Designing a nanobody against an RsmD family RNA methyltransferase

A tyrosine on a beta strand marks this site on the RsmD family RNA methyltransferase of Clostridioides difficile. Hydrophobic side chains share the strands with an arginine, a lysine and a glutamate, and an aspartate sits in a loop. The binder is a nanobody. Every structure here is modeled, so read each effect on binding as a prediction.

Target sequence: MKVLFLNLDFKTAIDKLKLQNSKFDIIFMDPPYYKNMFIEAIEKIDNSNLLNEDGIIVVEHDTNDLFPDKICKLEKTRDKKYGNTTLTFYKMEA

Starting nanobody: EVQLVESGGGVVQPGGSLRLSCVASRIFFIISIIAWYRQTPGNQRDWLATILRTGSTEYADSVKGRFTVSRDNAKNTVYLQMNSLRPEDTALYYCRDEILDYWGQGTLVTVSS

Predicted complex (target, then binder):
């Protein structure tokens, strides 16, 4: 199992990982991202082929930020609200 | 293989305390988000508490102030400290890995005089 934790400088990190042909089973994205930065990061992850076919992207975000059901080839599989924090999950469409 | 094992359930009088343990068996613990749930017969599992990757905790209103979730990364263990127990807290208690969607087998808590 390969796990990636993304932070604010995700563009440089993703570009480097793409050149290495890296693939991950779980990619975490935690605060302090803004909603638009999360969406951009998810788009870049998909376009860079960083996610294994059965892999997941997990976004820990403010409950008030609403995320699309689909971003590129990735589909929201669930979200789980815990007070002011929500976990949203994306997976490659079947 | 990932497994979650709950323990610490038992019979306790109203007003008493119990500490439940959820032990993960592998390195998956370092990436896990563990939540506690409980279930009474004929009902769905109710969420109680979650410890997030950041170390932050969230609680259902029904247990806030009485239950405390914590984790010990050295032991791959998440705890649920339950204080001021009431008969309505009688249930089968489960831990769940919210990332990998695994459930433990459950541990029974009975609160009765």
């Amino acid at each position: 199992m390969k796990v990636l934790f993304l932070n604010l400088d995700f563009k440089t990190a993703i570009d480097k990982l793409k050149l290495q042909n890296s693939k991950f089973d779980i990619i975490f994205m935690d605060p302090p991202y803004y909603k638009n930065m999360f969406i951009e990061a998810i788009e870049k992850i998909d376009n860079s082929n960083l996610l294994n076919e059965d892999g997941i992207i997990v976004v820990e975000h403010d409950t008030n930020d609403l995320f699309p059901d689909k971003i590129c080839k990735l589909e929201k599989t669930r979200d789980k609200k815990y007070g002011n924090t929500t976990l949203t999950f994306y997976k490659m469409e079947a | 293989e990932v497994q979650l094992v709950e323990s610490g359930g038992g019979v306790v009088q109203p007003g008493g305390s119990l500490r439940l343990s959820c032990v993960a068996s592998r390195i998956f613990f370092i990436i896990s988000i563990i939540a506690w749930y409980r279930q009474t017969p004929g009902n769905q599992r109710d969420w109680l508490a979650t410890i997030l990757r950041t170390g932050s905790t969230e609680y259902a209103d029904s247990v806030k102030g009485r239950f405390t979730v914590s984790r010990d990364n050295a032991k791959n263990t998440v705890y649920l400290q339950m204080n001021s127990l009431r008969p309505e807290d009688t249930a089968l208690y489960y831990c769940r890995d919210e990332i990998l969607d695994y459930w433990g087998q459950g541990t029974l808590v009975t609160v009765s005089s």

Numbering runs sequentially along each chain, with no antibody scheme. All substitutions are in the binder, and each mutant is built on and compared with the reference, the best design so far.

Q: Would I33P hurt how the binder sticks to the target?

A: No, it is predicted to help greatly. In CDR1, Ile33 touches the target's Leu87, while proline also reaches Tyr82. Its compact ring may seat the loop better. The binder's Leu52 gains Tyr82 and its Arg53 gains a salt bridge to Glu60, although its framework residues Tyr37 and Trp47 lose their contacts. This mutant becomes the reference.

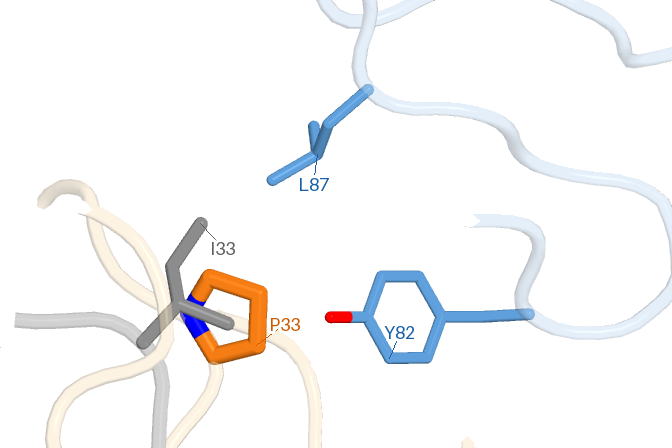
I33P beside the target's Tyr82 and Leu87, with the old side chain gray, the new one orange and target residues blue. Dashes in these pictures mark polar contacts in a single prediction; the discussion ignores those that don't recur across predictions.

Q: Does R53N impair binding?

A: Yes, severely, by prediction. Arg53 in CDR2 lies against the target's Phe28 and forms salt bridges with Asp30 and Glu60. Short, neutral asparagine probably cannot serve this acidic pair, and the complex has no reliable placement. Arginine stays.

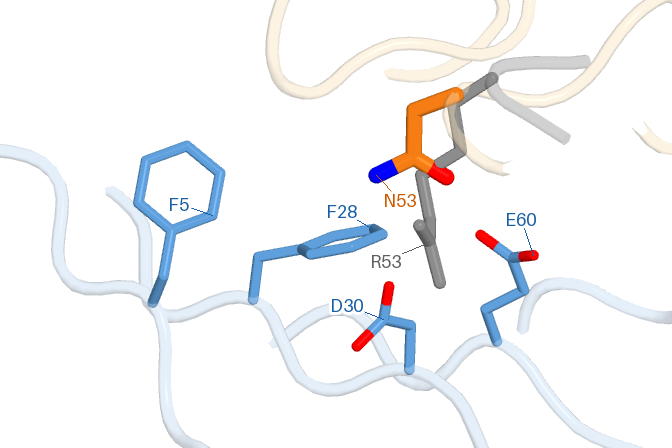
R53N with the target's Phe5, Phe28, Asp30 and Glu60.

Q: How does the I27F mutant bind compared with the reference?

A: It is expected to bind far more weakly. Either CDR1 side chain touches the target's Val3. The binder's Arg96 now approaches the like-charged Arg78, which may contribute, but the contacts hardly explain so large a drop. Isoleucine stays.

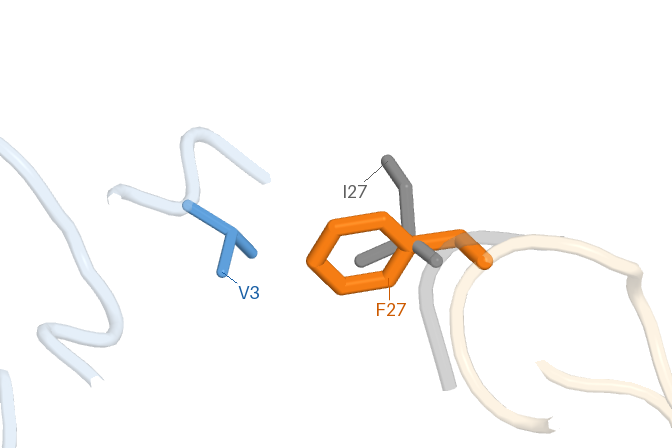
I27F with the target's Val3.

Q: Would T54I weaken the binder's hold?

A: Yes, it is predicted to hurt. Threonine and isoleucine both just graze the target's Glu60 from CDR2. A hydrophobic group may be unwelcome beside that charge, though no contact change shows it. The substitution is dropped.

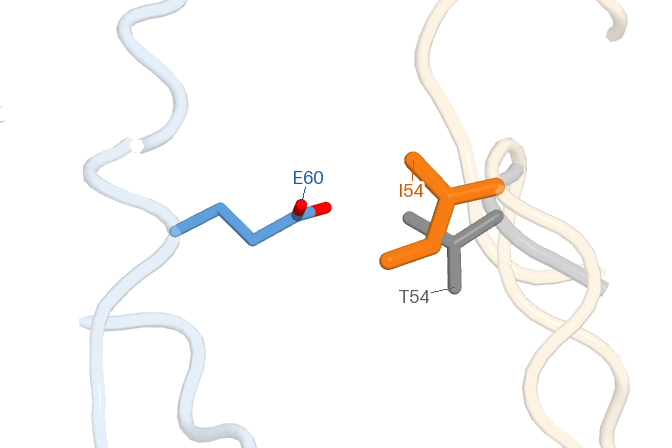
T54I with the target's Glu60.

Q: Is binding impaired by L100E?

A: No, computed binding is about the same. Leu100 in CDR3 touches the target's Met1 and Ile26. Glutamate keeps Ile26, and the binder's Tyr102 takes over Met1, perhaps compensating. The reference keeps leucine.

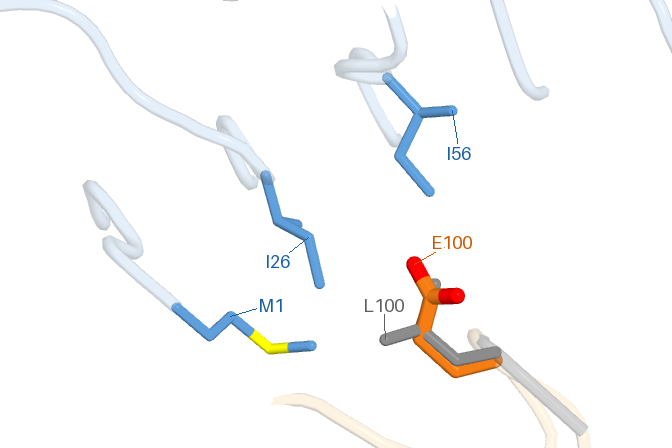
L100E with the target's Met1, Ile26 and Ile56.

Q: How does L52H compare with the reference?

A: Its predicted binding is much weaker. Leu52 in CDR2 rests against the target's Tyr82 and Thr85, whereas the histidine mutant cannot be placed with confidence. A flat, polar ring may fit this spot poorly. Leucine stays.

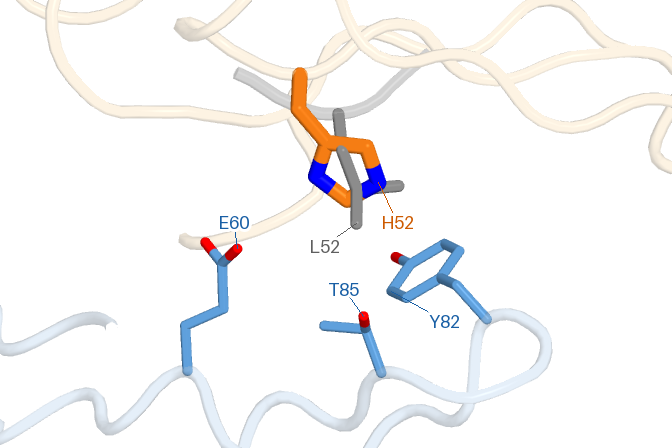
L52H with the target's Glu60, Tyr82 and Thr85.

Q: Would D101L hurt binding?

A: No, the model suggests no real effect. Asp101 in CDR3 forms salt bridges with the target's Arg78 and Lys80, while leucine simply leans on Arg78. The binder's Glu98 also loses its bonds to Lys80, gaining a backbone hydrogen bond to Arg78. Relief of the repulsion between the binder's Arg96 and Lys80 may offset the losses. The reference is unchanged.

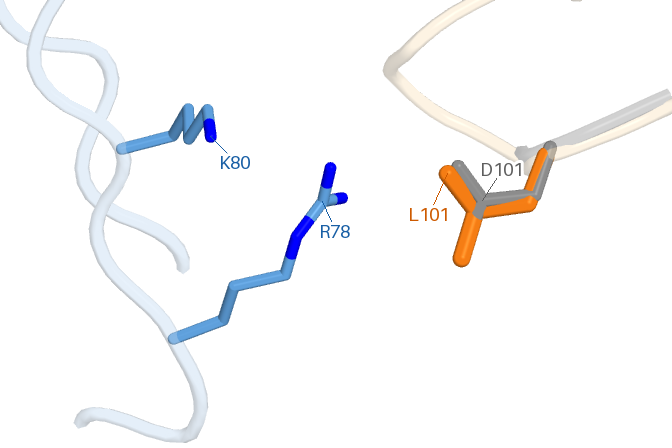
D101L with the target's Arg78 and Lys80.

Q: Does P33S/T50S/L52I/E98D impair binding?

A: Yes, the predicted loss is large. In the reference, all four positions meet the target's Tyr82: Pro33, Thr50 and Leu52 by packing, and Glu98 by a hydrogen bond. The mutant has no dependable binding position. Reshaping so much around one ring may be the cause, but no single substitution can be blamed. The set is dropped.

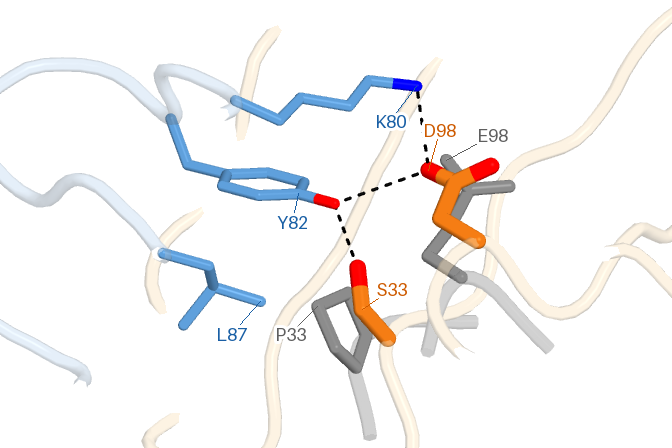
E98D and P33S with the target's Lys80, Tyr82 and Leu87.

Q: How does F28Y/T50Y/R53Y/E98Q fare against the reference?

A: It is modeled to bind far more weakly. The binder's Tyr28 adds the target's Val3 to its Met1 contact, and Tyr50 still meets Tyr82. Tyr53 hydrogen-bonds to the target's Asp30 and touches Glu60, and Gln98 keeps hydrogen bonds to Lys80 and Tyr82. Both, however, give up salt bridges, a plausible cost that cannot be separated from the added bulk. None is kept.

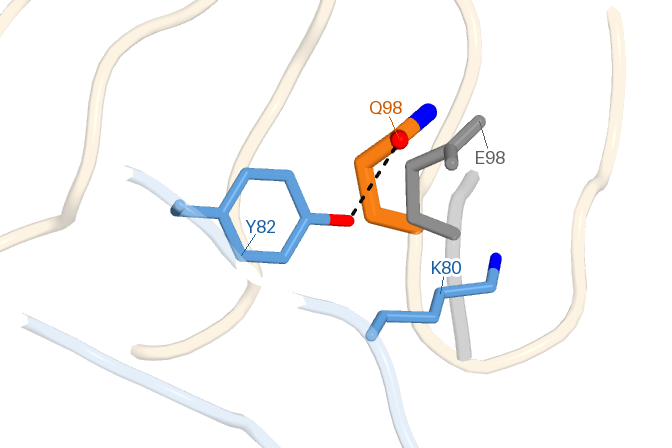
E98Q with the target's Lys80 and Tyr82.

Q: Would I31L/T50S/E98N/L100T hurt the binder's grip?

A: Yes, it is predicted to hurt badly. The set reshapes CDR1's Ile31, which touches the target's Phe28, trims side chains facing Tyr82 and Ile26, and removes the charge paired with Lys80. No trustworthy complex emerges, so the individual effects are unknown. The reference stands.

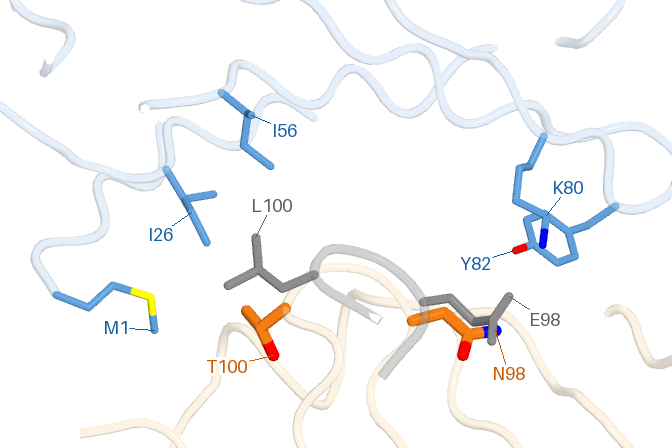
E98N and L100T with the target's Met1, Ile26, Ile56, Lys80 and Tyr82.

Q: Does I31F/P33L/E98F/L100F impair binding?

A: Yes, expected binding falls sharply. Larger hydrophobic groups replace residues facing the target's Phe28, Tyr82, Lys80 and Ile26, and the model finds no convincing fit. Crowding and the loss of the binder's Glu98 charge are both possible causes. The set is dropped.

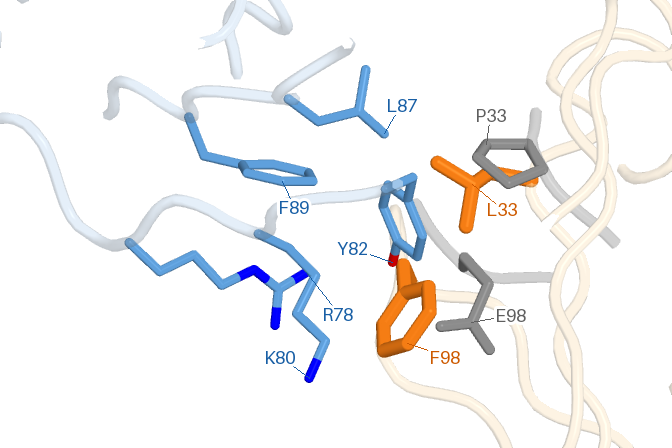
E98F and P33L with the target's Arg78, Lys80, Tyr82, Leu87 and Phe89.

Q: How does I31V/T50S/L100V/D101G bind relative to the reference?

A: Much more weakly, the prediction says. The binder's Val31 touches the target's Phe5 as well as Phe28, but Ser50 only brushes Tyr82, Val100 scarcely reaches Met1 and Ile26, and Gly101 holds no lasting contact. The binder's Glu98 also loses its hydrogen bond to Tyr82. Together, the smaller side chains seem to loosen the interface. None is kept.

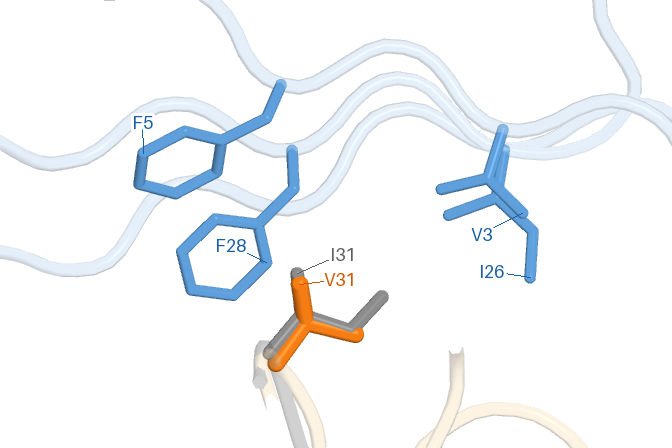
I31V with the target's Val3, Phe5, Ile26 and Phe28.

Q: Would I30R/E58V/E98D/D101E hurt binding?

A: No, it should help, according to the model. In CDR1, Ile30 has no steady partner, while arginine reaches the target's Phe5. In CDR2, Val58 keeps the Tyr82 contact without a charge. In CDR3, Asp98 retains the Lys80 salt bridge and Tyr82 hydrogen bond, and its backbone bond moves from Lys80 to Arg78. Glu101 loses that position's salt bridges and only skims Arg78.

The credit belongs to the set. Since E98D also appears in a much poorer mutant, it is no guarantee of improvement. This mutant becomes the reference.

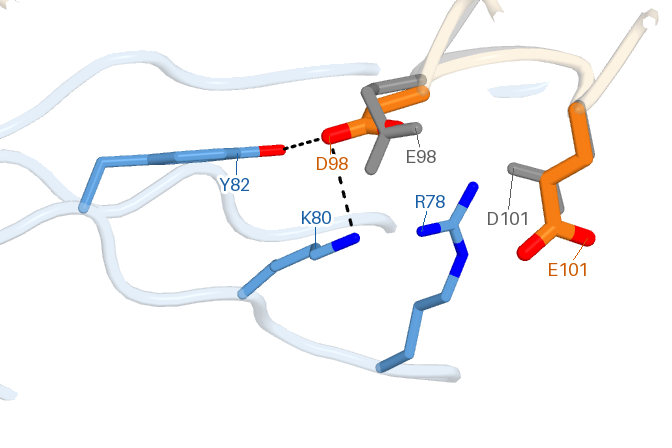
E98D and D101E with the target's Arg78, Lys80 and Tyr82.

Q: Does T54K impair binding?

A: No, predicted binding is left essentially intact. Threonine grazes the target's Glu60, whereas lysine forms a salt bridge with Asp30. The binder's Arg53 already pairs with that aspartate, so another positive charge may add little. Threonine stays.

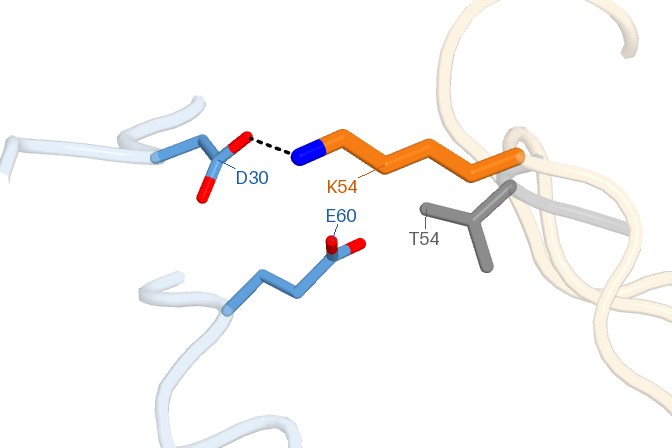
T54K with the target's Asp30 and Glu60.

Q: How does the I31Y mutant compare with the reference?

A: It is predicted to bind more weakly. Like isoleucine, tyrosine touches the target's Phe5 and Phe28, but its bulk seems to displace neighbors. The binder's Ile27, Arg30 and Leu100 lose Val3, Phe5 and Ile26, respectively. New contacts from the binder's Phe28 to Val3 and Glu101 to Arg78 apparently fail to compensate. Isoleucine stays.

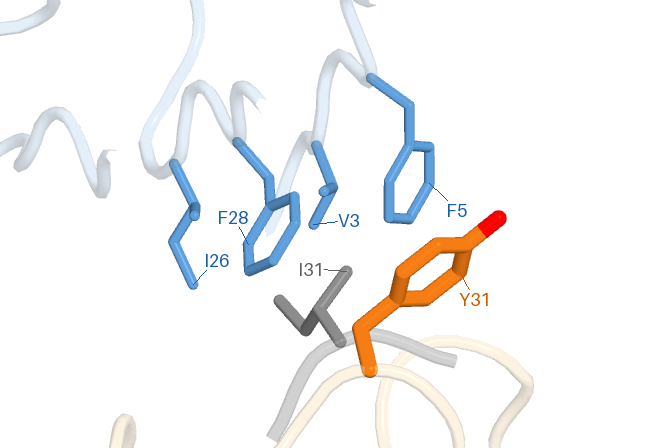
I31Y with the target's Val3, Phe5, Ile26 and Phe28.

Q: Would P33V hurt how the binder holds on?

A: Yes, a large loss is predicted. Valine still touches the target's Tyr82 and Leu87, and the Val3 contact merely passes from the binder's Ile27 to Ile31. Contacts explain little here. Because isoleucine also does far worse than proline, proline's constrained backbone may be what matters. Proline stays.

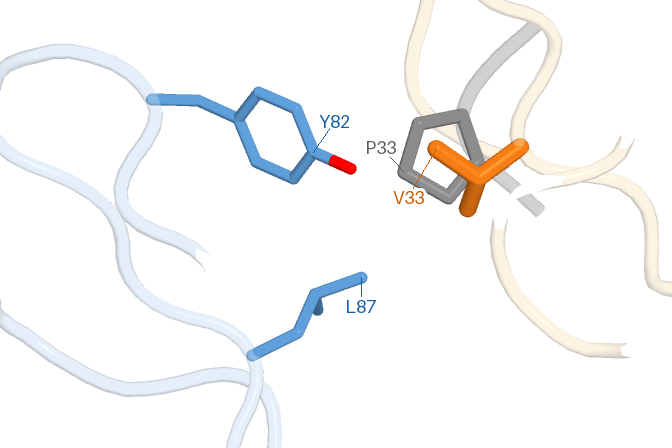
P33V with the target's Tyr82 and Leu87.

Q: Does F28Y/L52G/D98T/I99L impair binding?

A: Yes, heavily, in the model. The set alters the binder's Phe28 beside Met1, strips a side chain from Tyr82 and removes the charge facing Lys80. It also reshapes CDR3's Ile99, which lies against the target's Val58 and Phe89. The mutant has no credible placement, leaving the cause unresolved. The reference stands.

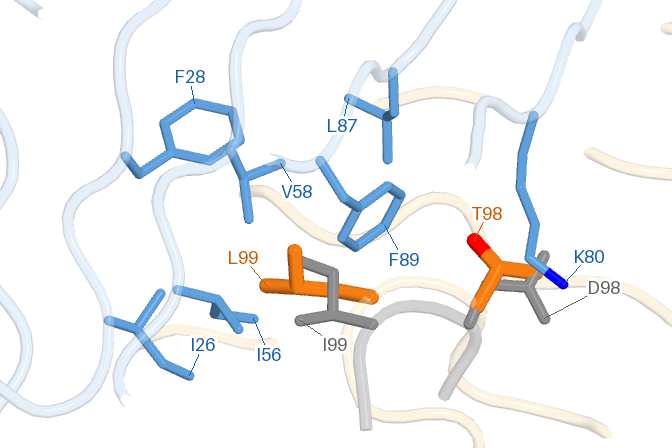
I99L and D98T with the target's Ile26, Phe28, Ile56, Val58, Lys80, Leu87 and Phe89.

The best design overall carries I30R/I33P/E58V/E98D/D101E. It has a confidently modeled interface and is predicted to bind far better than the start.

Final nanobody: EVQLVESGGGVVQPGGSLRLSCVASRIFFRISPIAWYRQTPGNQRDWLATILRTGSTVYADSVKGRFTVSRDNAKNTVYLQMNSLRPEDTALYYCRDDILEYWGQGTLVTVSS

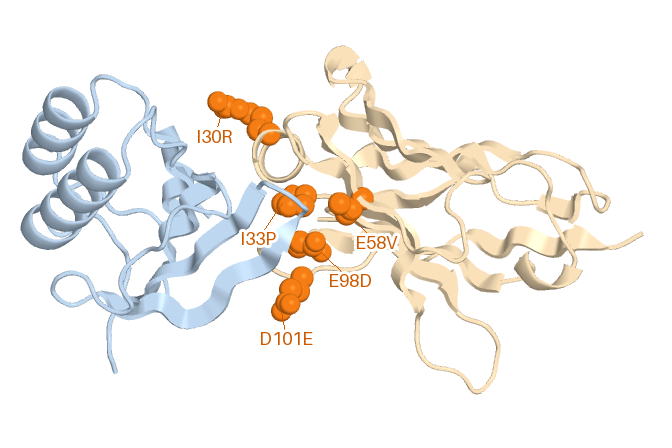
The final complex, with the target pale blue, the binder pale orange and side chains that differ from the start as orange spheres.

What does this target want? The predictions favor surrounding its Tyr82 with modestly sized side chains: the binder's Pro33, Thr50, Leu52 and Val58. Single substitutions give the clearest support to proline at 33, leucine at 52 and arginine at 53, which spans the target's Asp30 and Glu60. An acid at binder position 98, facing Lys80 and Tyr82, also appears favored, though it is only changed in combination.

Along the hydrophobic strands, the predictions favor isoleucine over the aromatics tried at binder positions 27 and 31. The best design also sets Arg30 against the target's Phe5 and Ile99 against its Val58 and Phe89, with neither tested alone. Binder positions 100 and 101 look more tolerant, and 54 accepts lysine but suffers with isoleucine. Avoid replacing the proline, neutralizing Arg53 or shrinking several contact residues at once, and do not assume an extra salt bridge will raise predicted affinity.